The surface this nanobody covers on CHIT_2, a protein from Pancrustacea, is built from strands with adjoining loops and a little helix, and it mixes aromatic, aliphatic and charged side chains.

Target sequence, possibly a single domain: MKTFIVVAAVLVAGASAQDSFKCPDDFGFYPHHISCDKYWKCDNNVAELKTCGNGLAFDASDSKFLTENCDYIHNVECGERSQLEPPISTPHCERLYGIFADDKKCDTFWNCWNGEASRYQCSPGLAYDREARVCMWADQVPECRNEGLNN

Starting nanobody (VHH): EVQLVESGGGLVQPGGSLRLSCAASGRTFRLYPMGWYRQAPGKGRELVAGISPDGSRTGYADSVKGRFTISRDNAKNTLYLQMNSLRPEDTAVYYCAFLLLEPIGPGGLKLDYWGQGTLVTVSS

Folding the sequences together gives this model.
Amino acid sequence: MKTFIVVAAVLVAGASAQDSFKCPDDFGFYPHHISCDKYWKCDNNVAELKTCGNGLAFDASDSKFLTENCDYIHNVECGERSQLEPPISTPHCERLYGIFADDKKCDTFWNCWNGEASRYQCSPGLAYDREARVCMWADQVPECRNEGLNN
Amino acid sequence: EVQLVESGGGLVQPGGSLRLSCAASGRTFRLYPMGWYRQAPGKGRELVAGISPDGSRTGYADSVKGRFTISRDNAKNTLYLQMNSLRPEDTAVYYCAFLLLEPIGPGGLKLDYWGQGTLVTVSS
């Protein structure tokens, strides 16, 4: 039994040492250096790596580092933090959290929260522009130009 | 707190021009799509122009297409609406807004409209 403990401890220790973070203060929330959806929670000078929900990113805008906030990726300035966890998809939801265009209907988008999709429809004559993340006049959304759209 | 302050409205003759400005504060301006709405007396508020966060995509209502130009200056946190060839039917209070689809829980989305607006009157 002690042989298994030694093997497990050696493997865990090696892996853990590569992701350590030194807390700048005894309490706070700090962005991960390359992952936009990860952050360090510091409590009593002990750092814990946290991951936002799939489709959220850590909002690092609080200059005092006291806000634990994960928000939709499009609401977060990721900067040089270019990595994200792989997508976890459910019907209509490319990720568990986010706002996604419908695959077939230009006037339809889905709000996804913990994998639960809620259907939304732009006003008549509008289509969801996934780049602008807003409903725009349908003849002015490139992906929707050939669908018999109003001017 | 978020603040939007519209300016540049006034009285103008048909065929004239005005440029509206909207000064924004309280959020990172460059991350959000923006739009101009207008509300004529006794009518509902309608979206007349929208612009993407980086300014690369714009859209216009048919009633203003070709006459109005939306733009933004992200360094100055300012949204603009250039209105040319003005018509009496353009008379309205004009509002700027962040066009946000914010996460407020399952099934919740909102569009933000605030500010007092700026009055544009087009008459001879």
């Amino acid at each position: 039994m002690k042989t298994f403990i030694v093997v497990a401890a050696v493997l865990v220790a090696g892996a853990s040492a590569q992701d350590s973070f030194k807390c700048p203060d005894d309490f706070g929330f700090y962005p991960h250096h390359i992952s936009c959806d990860k952050y360090w929670k510091c409590d009593n000078n002990v750092a814990e790596l946290k991951t936002c929900g799939n489709g959220l990113a850590f909002d690092a805008s609080d200059s005092k580092f006291l806000t634990e906030n994960c928000d939709y990726i499009h609401n977060v300035e990721c900067g040089e933090r270019s990595q994200l966890e792989p997508p976890i998809s459910t019907p209509h939801c490319e990720r568990l959290y986010g706002i996604f265009a419908d695959d077939k209907k230009c006037d339809t988008f889905w709000n996804c929260w913990n994998g639960e999709a809620s259907r939304y429809q732009c006003s008549p004559g509008l289509a969801y522009d996934r780049e602008a993340r807003v409903c725009m006049w349908a003849d002015q959304v490139p992906e929707c130009r050939n669908e018999g759209l109003n001017n | 707190e978020v603040q939007l302050v519209e300016s540049g409205g006034g009285l103008v003759q048909p065929g004239g021009s005005l440029r509206l400005s909207c000064a924004a504060s309280g959020r990172t301006f460059r991350l959000y799509p923006m739009g101009w709405y207008r509300q004529a007396p006794g009518k509902g508020r309608e979206l007349v122009a929208g612009i993407s966060p980086d300014g690369s995509r714009t859209g216009y209502a048919d009633s203003v297409k070709g006459r109005f130009t939306i733009s933004r200056d992200n360094a100055k946190n300012t949204l603009y609406l250039q209105m040319n060839s003005l018509r009496p039917e353009d008379t309205a209070v004009y509002y700027c807004a962040f066009l946000l689809l914010e996460p407020i829980g399952p099934g919740g989305l909102k569009l933000d409209y605030w500010g007092q607006g700026t009055l544009v009157t087009v008459s001879s």

Residues are numbered sequentially along each chain rather than by an antibody scheme, and CDR1, CDR2 and CDR3 are the binder's variable loops. All structures and outcomes here are computed predictions, untested by experiment. Each mutant is made from the best design so far and compared with it. At first that is the starting design, which cannot be placed on the target with confidence.

Problem: Is G59I, in the binder's CDR2, a gain or a loss for binding?

Solution: A predicted loss. Isoleucine puts a branched, oily side chain where glycine has none. Neither version has a reliable position on the target, so contacts cannot explain the result, and the swap is dropped.

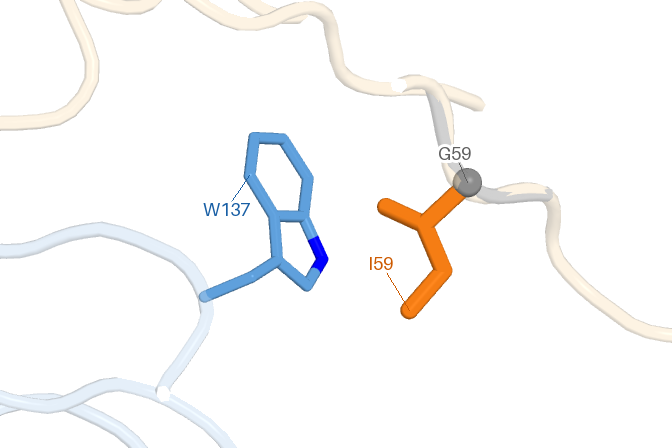
G59I near target Trp137, with the old side chain in gray, the new one in orange and target residues in blue. Here and below, any dashes link polar atoms that lie close in one sampled model; the text goes by what most predictions agree on, which may be fewer bonds.

Problem: Is L31Y, in CDR1, bad news for binding?

Solution: Yes, predicted binding suffers. Tyrosine is larger and more polar than leucine, but with the binder's placement uncertain before and after, the cause is unknown. Leucine stays.

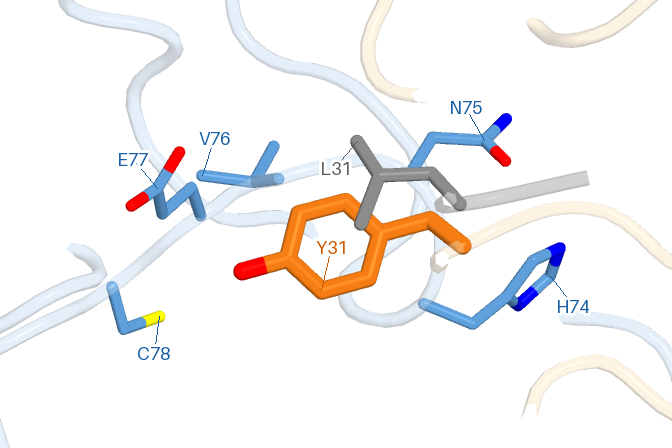
L31Y beside the target stretch from His74 to Cys78.

Problem: Would G59R be a step backward for this binder?

Solution: Yes, binding is expected to worsen. A long, positively charged side chain at this CDR2 position also fails to settle the binder, leaving no trustworthy contacts to interpret. The swap is set aside.

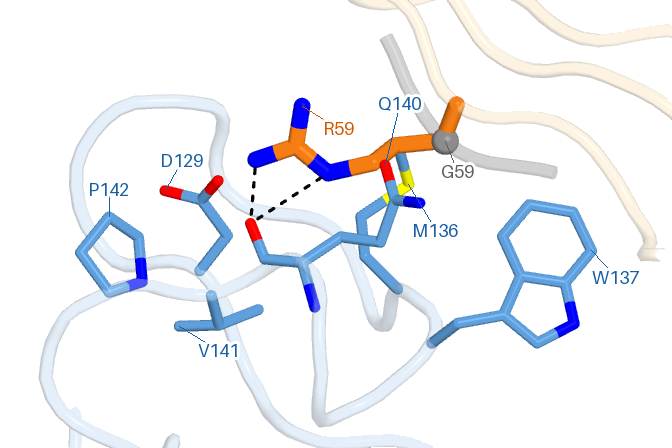
G59R with target Asp129, Met136, Trp137 and Gln140 through Pro142.

Problem: With L99I in CDR3, would the binder hold the target more firmly?

Solution: No, about as firmly as before, by prediction. The swap moves a branch within a hydrophobic side chain of unchanged size, and the placement remains doubtful. The starting design is still the best so far.

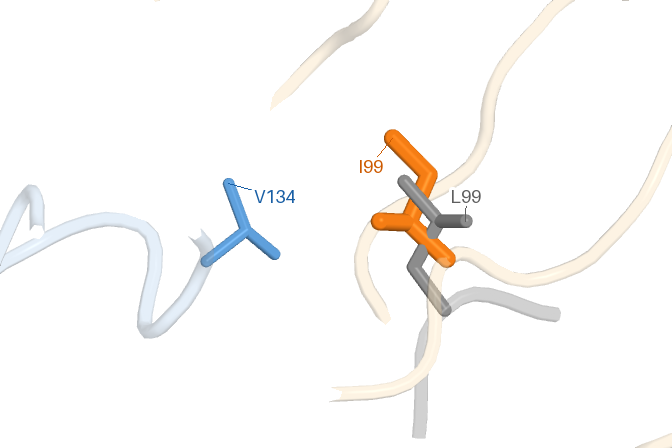
L99I near target Val134.

Problem: Does G105R, in CDR3, come out as a gain or a loss?

Solution: A predicted gain. The binder now adopts a credible pose, with its Arg105 lying against target Tyr72 and Trp113. Arginine's long chain and flat, charged tip suit aromatic rings, and replacing glycine may also restrain the loop. G105R is carried forward.

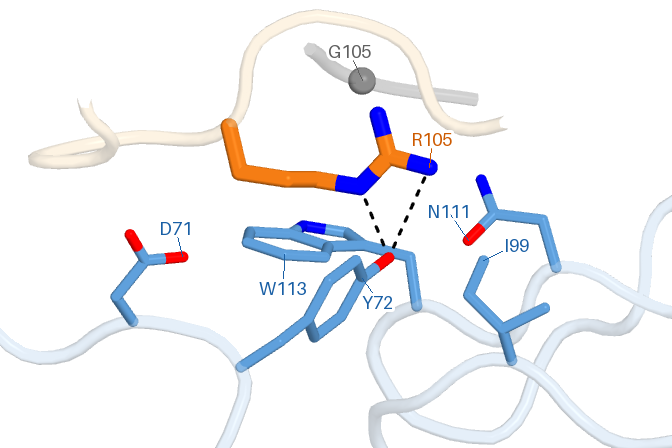
G105R among target Asp71, Tyr72, Ile99, Asn111 and Trp113.

Problem: Frankly, is R57S in CDR2 bad news?

Solution: Yes, modelled binding suffers badly. Binder Arg57 forms salt bridges with target Asp129 and Glu143 and rests against Glu131 and Pro142. Serine has neither the charge nor the reach for this acidic patch, which probably explains why the mutant no longer docks convincingly. Arginine stays.

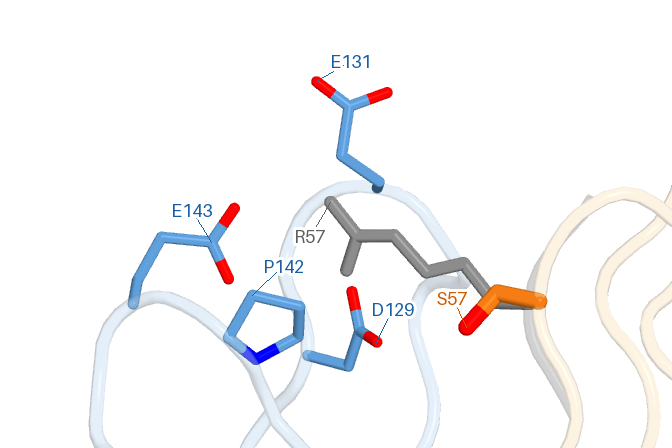
R57S with target Asp129, Glu131, Pro142 and Glu143.

Problem: Would R57S+R105G set the binder back?

Solution: Yes, predicted binding worsens greatly, and no dependable pose remains. The mutant gives up both the CDR2 salt bridges to target Asp129 and Glu143 and the CDR3 packing on target Tyr72 and Trp113. R57S alone already causes a large drop, and restoring glycine at 105 does not rescue it. Both arginines are retained.

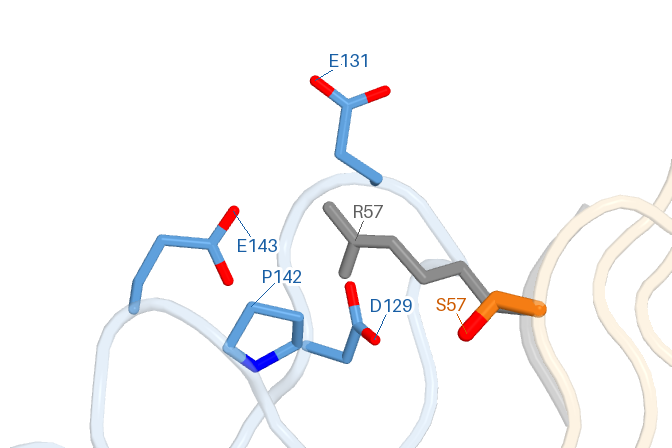
The R57S swap of R57S+R105G, with target Asp129, Glu131, Pro142 and Glu143.

Problem: If CDR1 carried P33V, would the grip be firmer?

Solution: No, it is computed to be far weaker. Binder Pro33 sits against target Val134, whereas the valine mutant cannot be placed reliably. Valine is hydrophobic too, so the trouble may be its shape, which branches right beside the backbone. The swap is discarded.

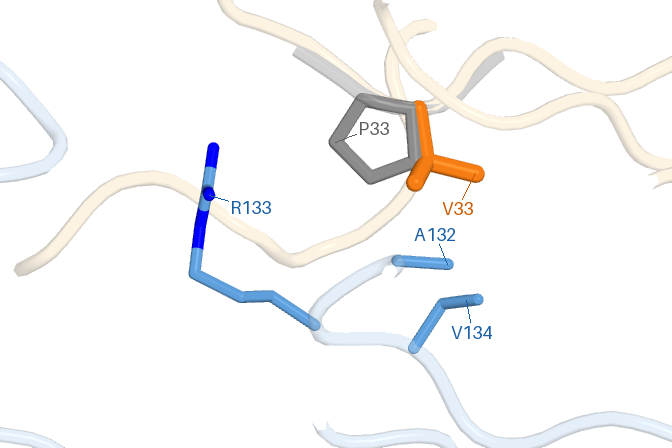
P33V beside target Ala132, Arg133 and Val134.

Problem: Is P33S+G107V, spanning CDR1 and CDR3, a gain or a loss?

Solution: A gain, in the prediction. Binder Ser33 keeps the contact with target Val134 and adds a hydrogen bond to the backbone of Ala132. Binder Val107 loses glycine's backbone hydrogen bond to target Asn69 and only grazes Asp71. Elsewhere, binder Leu31 comes to rest on target Val76.

A small hydrogen-bonding side chain plausibly suits position 33, close to the target's backbone, but neither swap is tried alone, so neither can claim the credit. Both are carried forward.

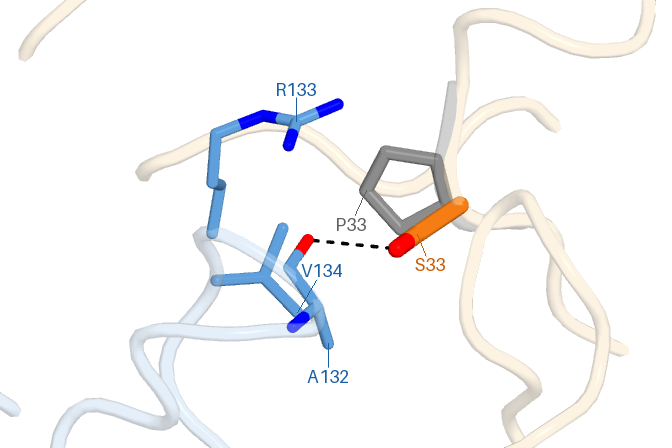
The P33S swap of P33S+G107V, beside target Ala132, Arg133 and Val134.

Problem: Is G59Y+L99Y, in CDR2 and CDR3, bad news for binding?

Solution: Yes, predicted binding falls steeply. Binder Gly59 only brushes target Met136, Trp137 and Gln140, while Tyr59 packs against these and Ala132 and hydrogen-bonds to Asp129. Binder Tyr99 touches target Val134, as leucine does.

However, the pose shifts. Binder Ser33 leaves target Val134, binder Leu101 leaves target Ile99, and binder Ile104 trades target Phe109 for Tyr72. Added bulk may be displacing the loops, though this mutant cannot show which tyrosine is responsible. The pair is dropped.

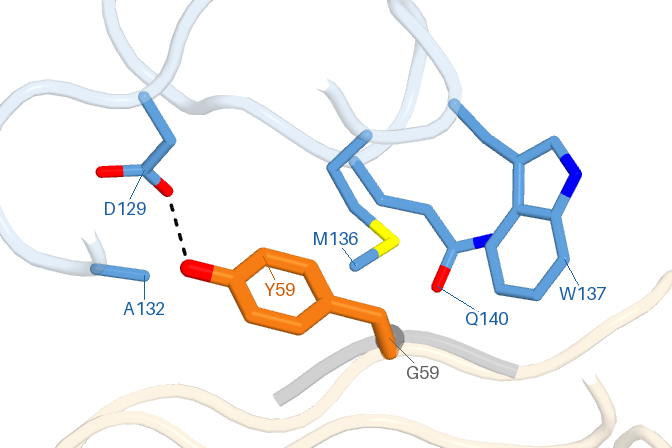
The G59Y swap of G59Y+L99Y, with target Asp129, Ala132, Met136, Trp137 and Gln140.

Problem: With L101A in CDR3, would the binder hold on more tightly?

Solution: No, much less tightly, as modelled. Binder Leu101 nestles among target Ile99, Phe109, Tyr128 and Val134. Alanine's methyl group is probably too short to fill this hydrophobic site, and the mutant's placement becomes uncertain. Leucine stays.

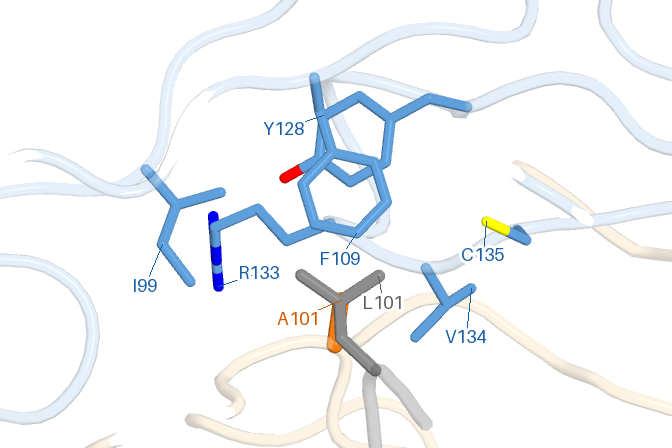
L101A among target Ile99, Phe109, Tyr128 and Arg133 through Cys135.

Problem: Would you call S52H, in CDR2, a gain or a loss?

Solution: A large predicted loss. Binder Ser52 lies against target Ala132, and with histidine no convincing pose emerges. A likely reading is that the surfaces approach too closely here to admit a ring. Serine is retained.

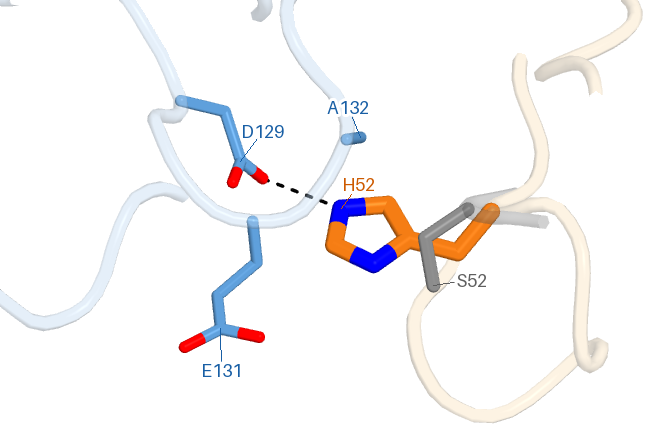
S52H near target Asp129, Glu131 and Ala132.

Problem: Does Y32N+L101I, in CDR1 and CDR3, spell bad news?

Solution: Yes, binding is expected to suffer. Binder Tyr32 skims target Asn75, while Asn32 makes no lasting contact. Binder Ile101 keeps target Phe109, Tyr128 and Val134 and picks up Arg133, but loses Ile99. Isoleucine may fit the site less well, or the missing tyrosine may have supported CDR1; the effects cannot be separated. Neither swap is kept.

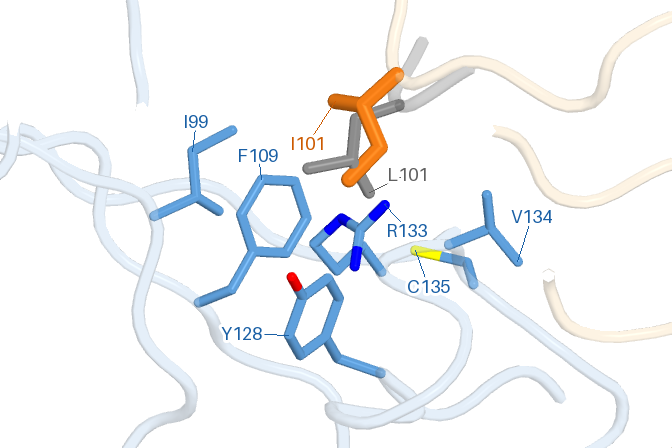
The L101I swap of Y32N+L101I, among target Ile99, Phe109, Tyr128 and Arg133 through Cys135.

Problem: Would L101F be a step backward?

Solution: Yes, predicted binding worsens sharply. Leucine's packing against target Ile99, Phe109, Tyr128 and Val134 gives way to an unreliable pose. Phenylalanine is amply hydrophobic, but its rigid ring may be too large. Together with the alanine result, this suggests a site selective for size and shape, and binder Leu101 stays.

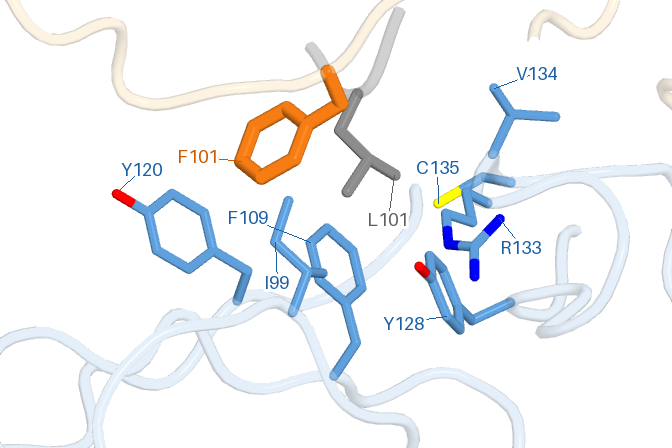
L101F among target Ile99, Phe109, Tyr120, Tyr128 and Val134.

Problem: Given L100R in CDR3, would the binder hold the target more firmly?

Solution: No, the modelled hold is about the same. Leucine and arginine alike make only glancing contact with target Val134, which may be why so large a change in chemistry matters so little. The swap is not adopted.

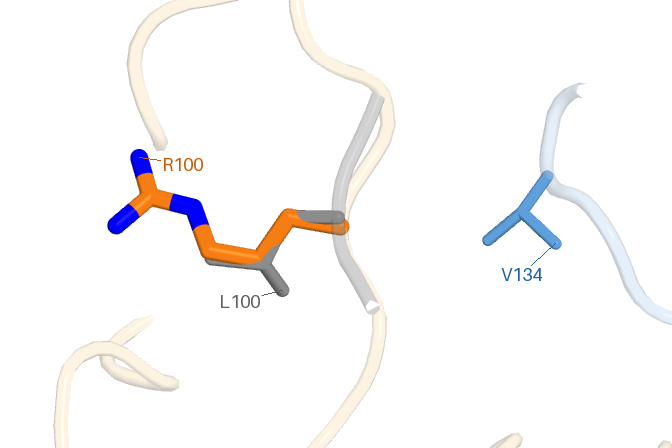
L100R near target Val134.

Problem: Is G59Y on its own a gain or a loss?

Solution: A predicted gain. Where glycine hardly reaches the target, binder Tyr59 lies against target Asp129, Ala132, Met136, Trp137 and Gln140 and hydrogen-bonds to Asp129. The binder's framework Leu47 also gains contact with target Met136, although binder Ser33 loses target Val134.

Tyrosine seems to supply both a broad packing face and a well-placed polar tip, a combination that isoleucine and arginine may lack, though those were tried in the starting design. The result also implicates L99Y, alone or in combination, in the fall seen with G59Y+L99Y. G59Y is carried forward.

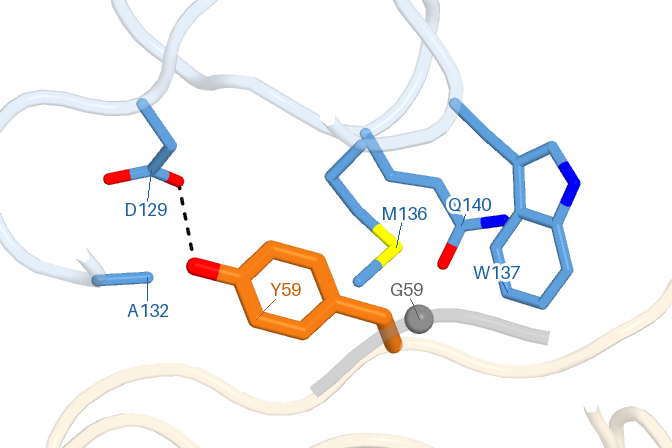
G59Y with target Asp129, Ala132, Met136, Trp137 and Gln140.

Problem: Is Y59H bad news for binding?

Solution: Yes, computed binding suffers severely, and the pose is no longer dependable. Histidine is aromatic but shorter and more polar, so it probably cannot reach target Asp129 while covering Met136 and Trp137 as tyrosine does. Tyrosine stays.

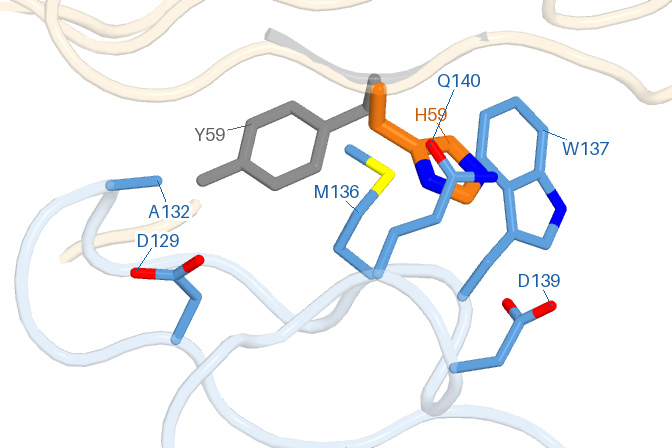
Y59H with target Asp129, Ala132, Met136, Trp137, Asp139 and Gln140.

The best design overall carries P33S+G59Y+G105R+G107V. It is predicted to bind far better than the start, with a confidently modelled interface.

Final sequence: EVQLVESGGGLVQPGGSLRLSCAASGRTFRLYSMGWYRQAPGKGRELVAGISPDGSRTYYADSVKGRFTISRDNAKNTLYLQMNSLRPEDTAVYYCAFLLLEPIRPVGLKLDYWGQGTLVTVSS

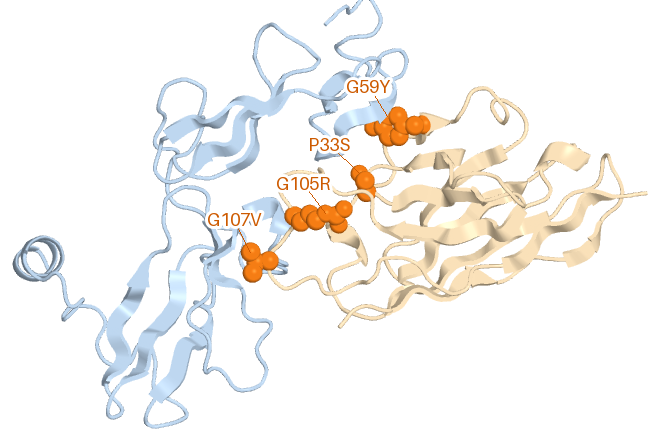
The final complex, with the target in pale blue, the binder in pale orange and side chains that differ from the start as orange spheres.

Against this target, the predictions favor a binder anchored through CDR2 and CDR3. In CDR2, they favor arginine at 57 to pair with target Asp129 and Glu143, and tyrosine at 59 to cover target Met136 and Trp137 while hydrogen-bonding to Asp129. In CDR3, they favor leucine at 101 for the hydrophobic site formed by target Ile99, Phe109, Tyr128 and Val134. Small side chains appear to suit the approach to target Ala132, with serine at binder positions 52 and 33, the latter tried only alongside Val107. Arginine at 105 helps when introduced, although its aromatic contacts are not among those of the final interface.

Other modelled contacts surround this core. Binder Arg30 forms a salt bridge with target Glu77, binder Leu31 and Pro106 meet target Asn75, and binder Pro103 and Ile104 lie on target Tyr120. From the framework, Leu47 and Ala61 touch target Trp137, and Tyr60 makes a backbone hydrogen bond with target Gln140.

The predictions argue against trading the binder's charge at 57 for serine, shrinking or enlarging Leu101, and placing histidine at 52 or 59, valine at 33 or, probably, tyrosine at 99. Tyrosine at 31 and isoleucine or arginine at 59 are also disfavored, at least in the starting design.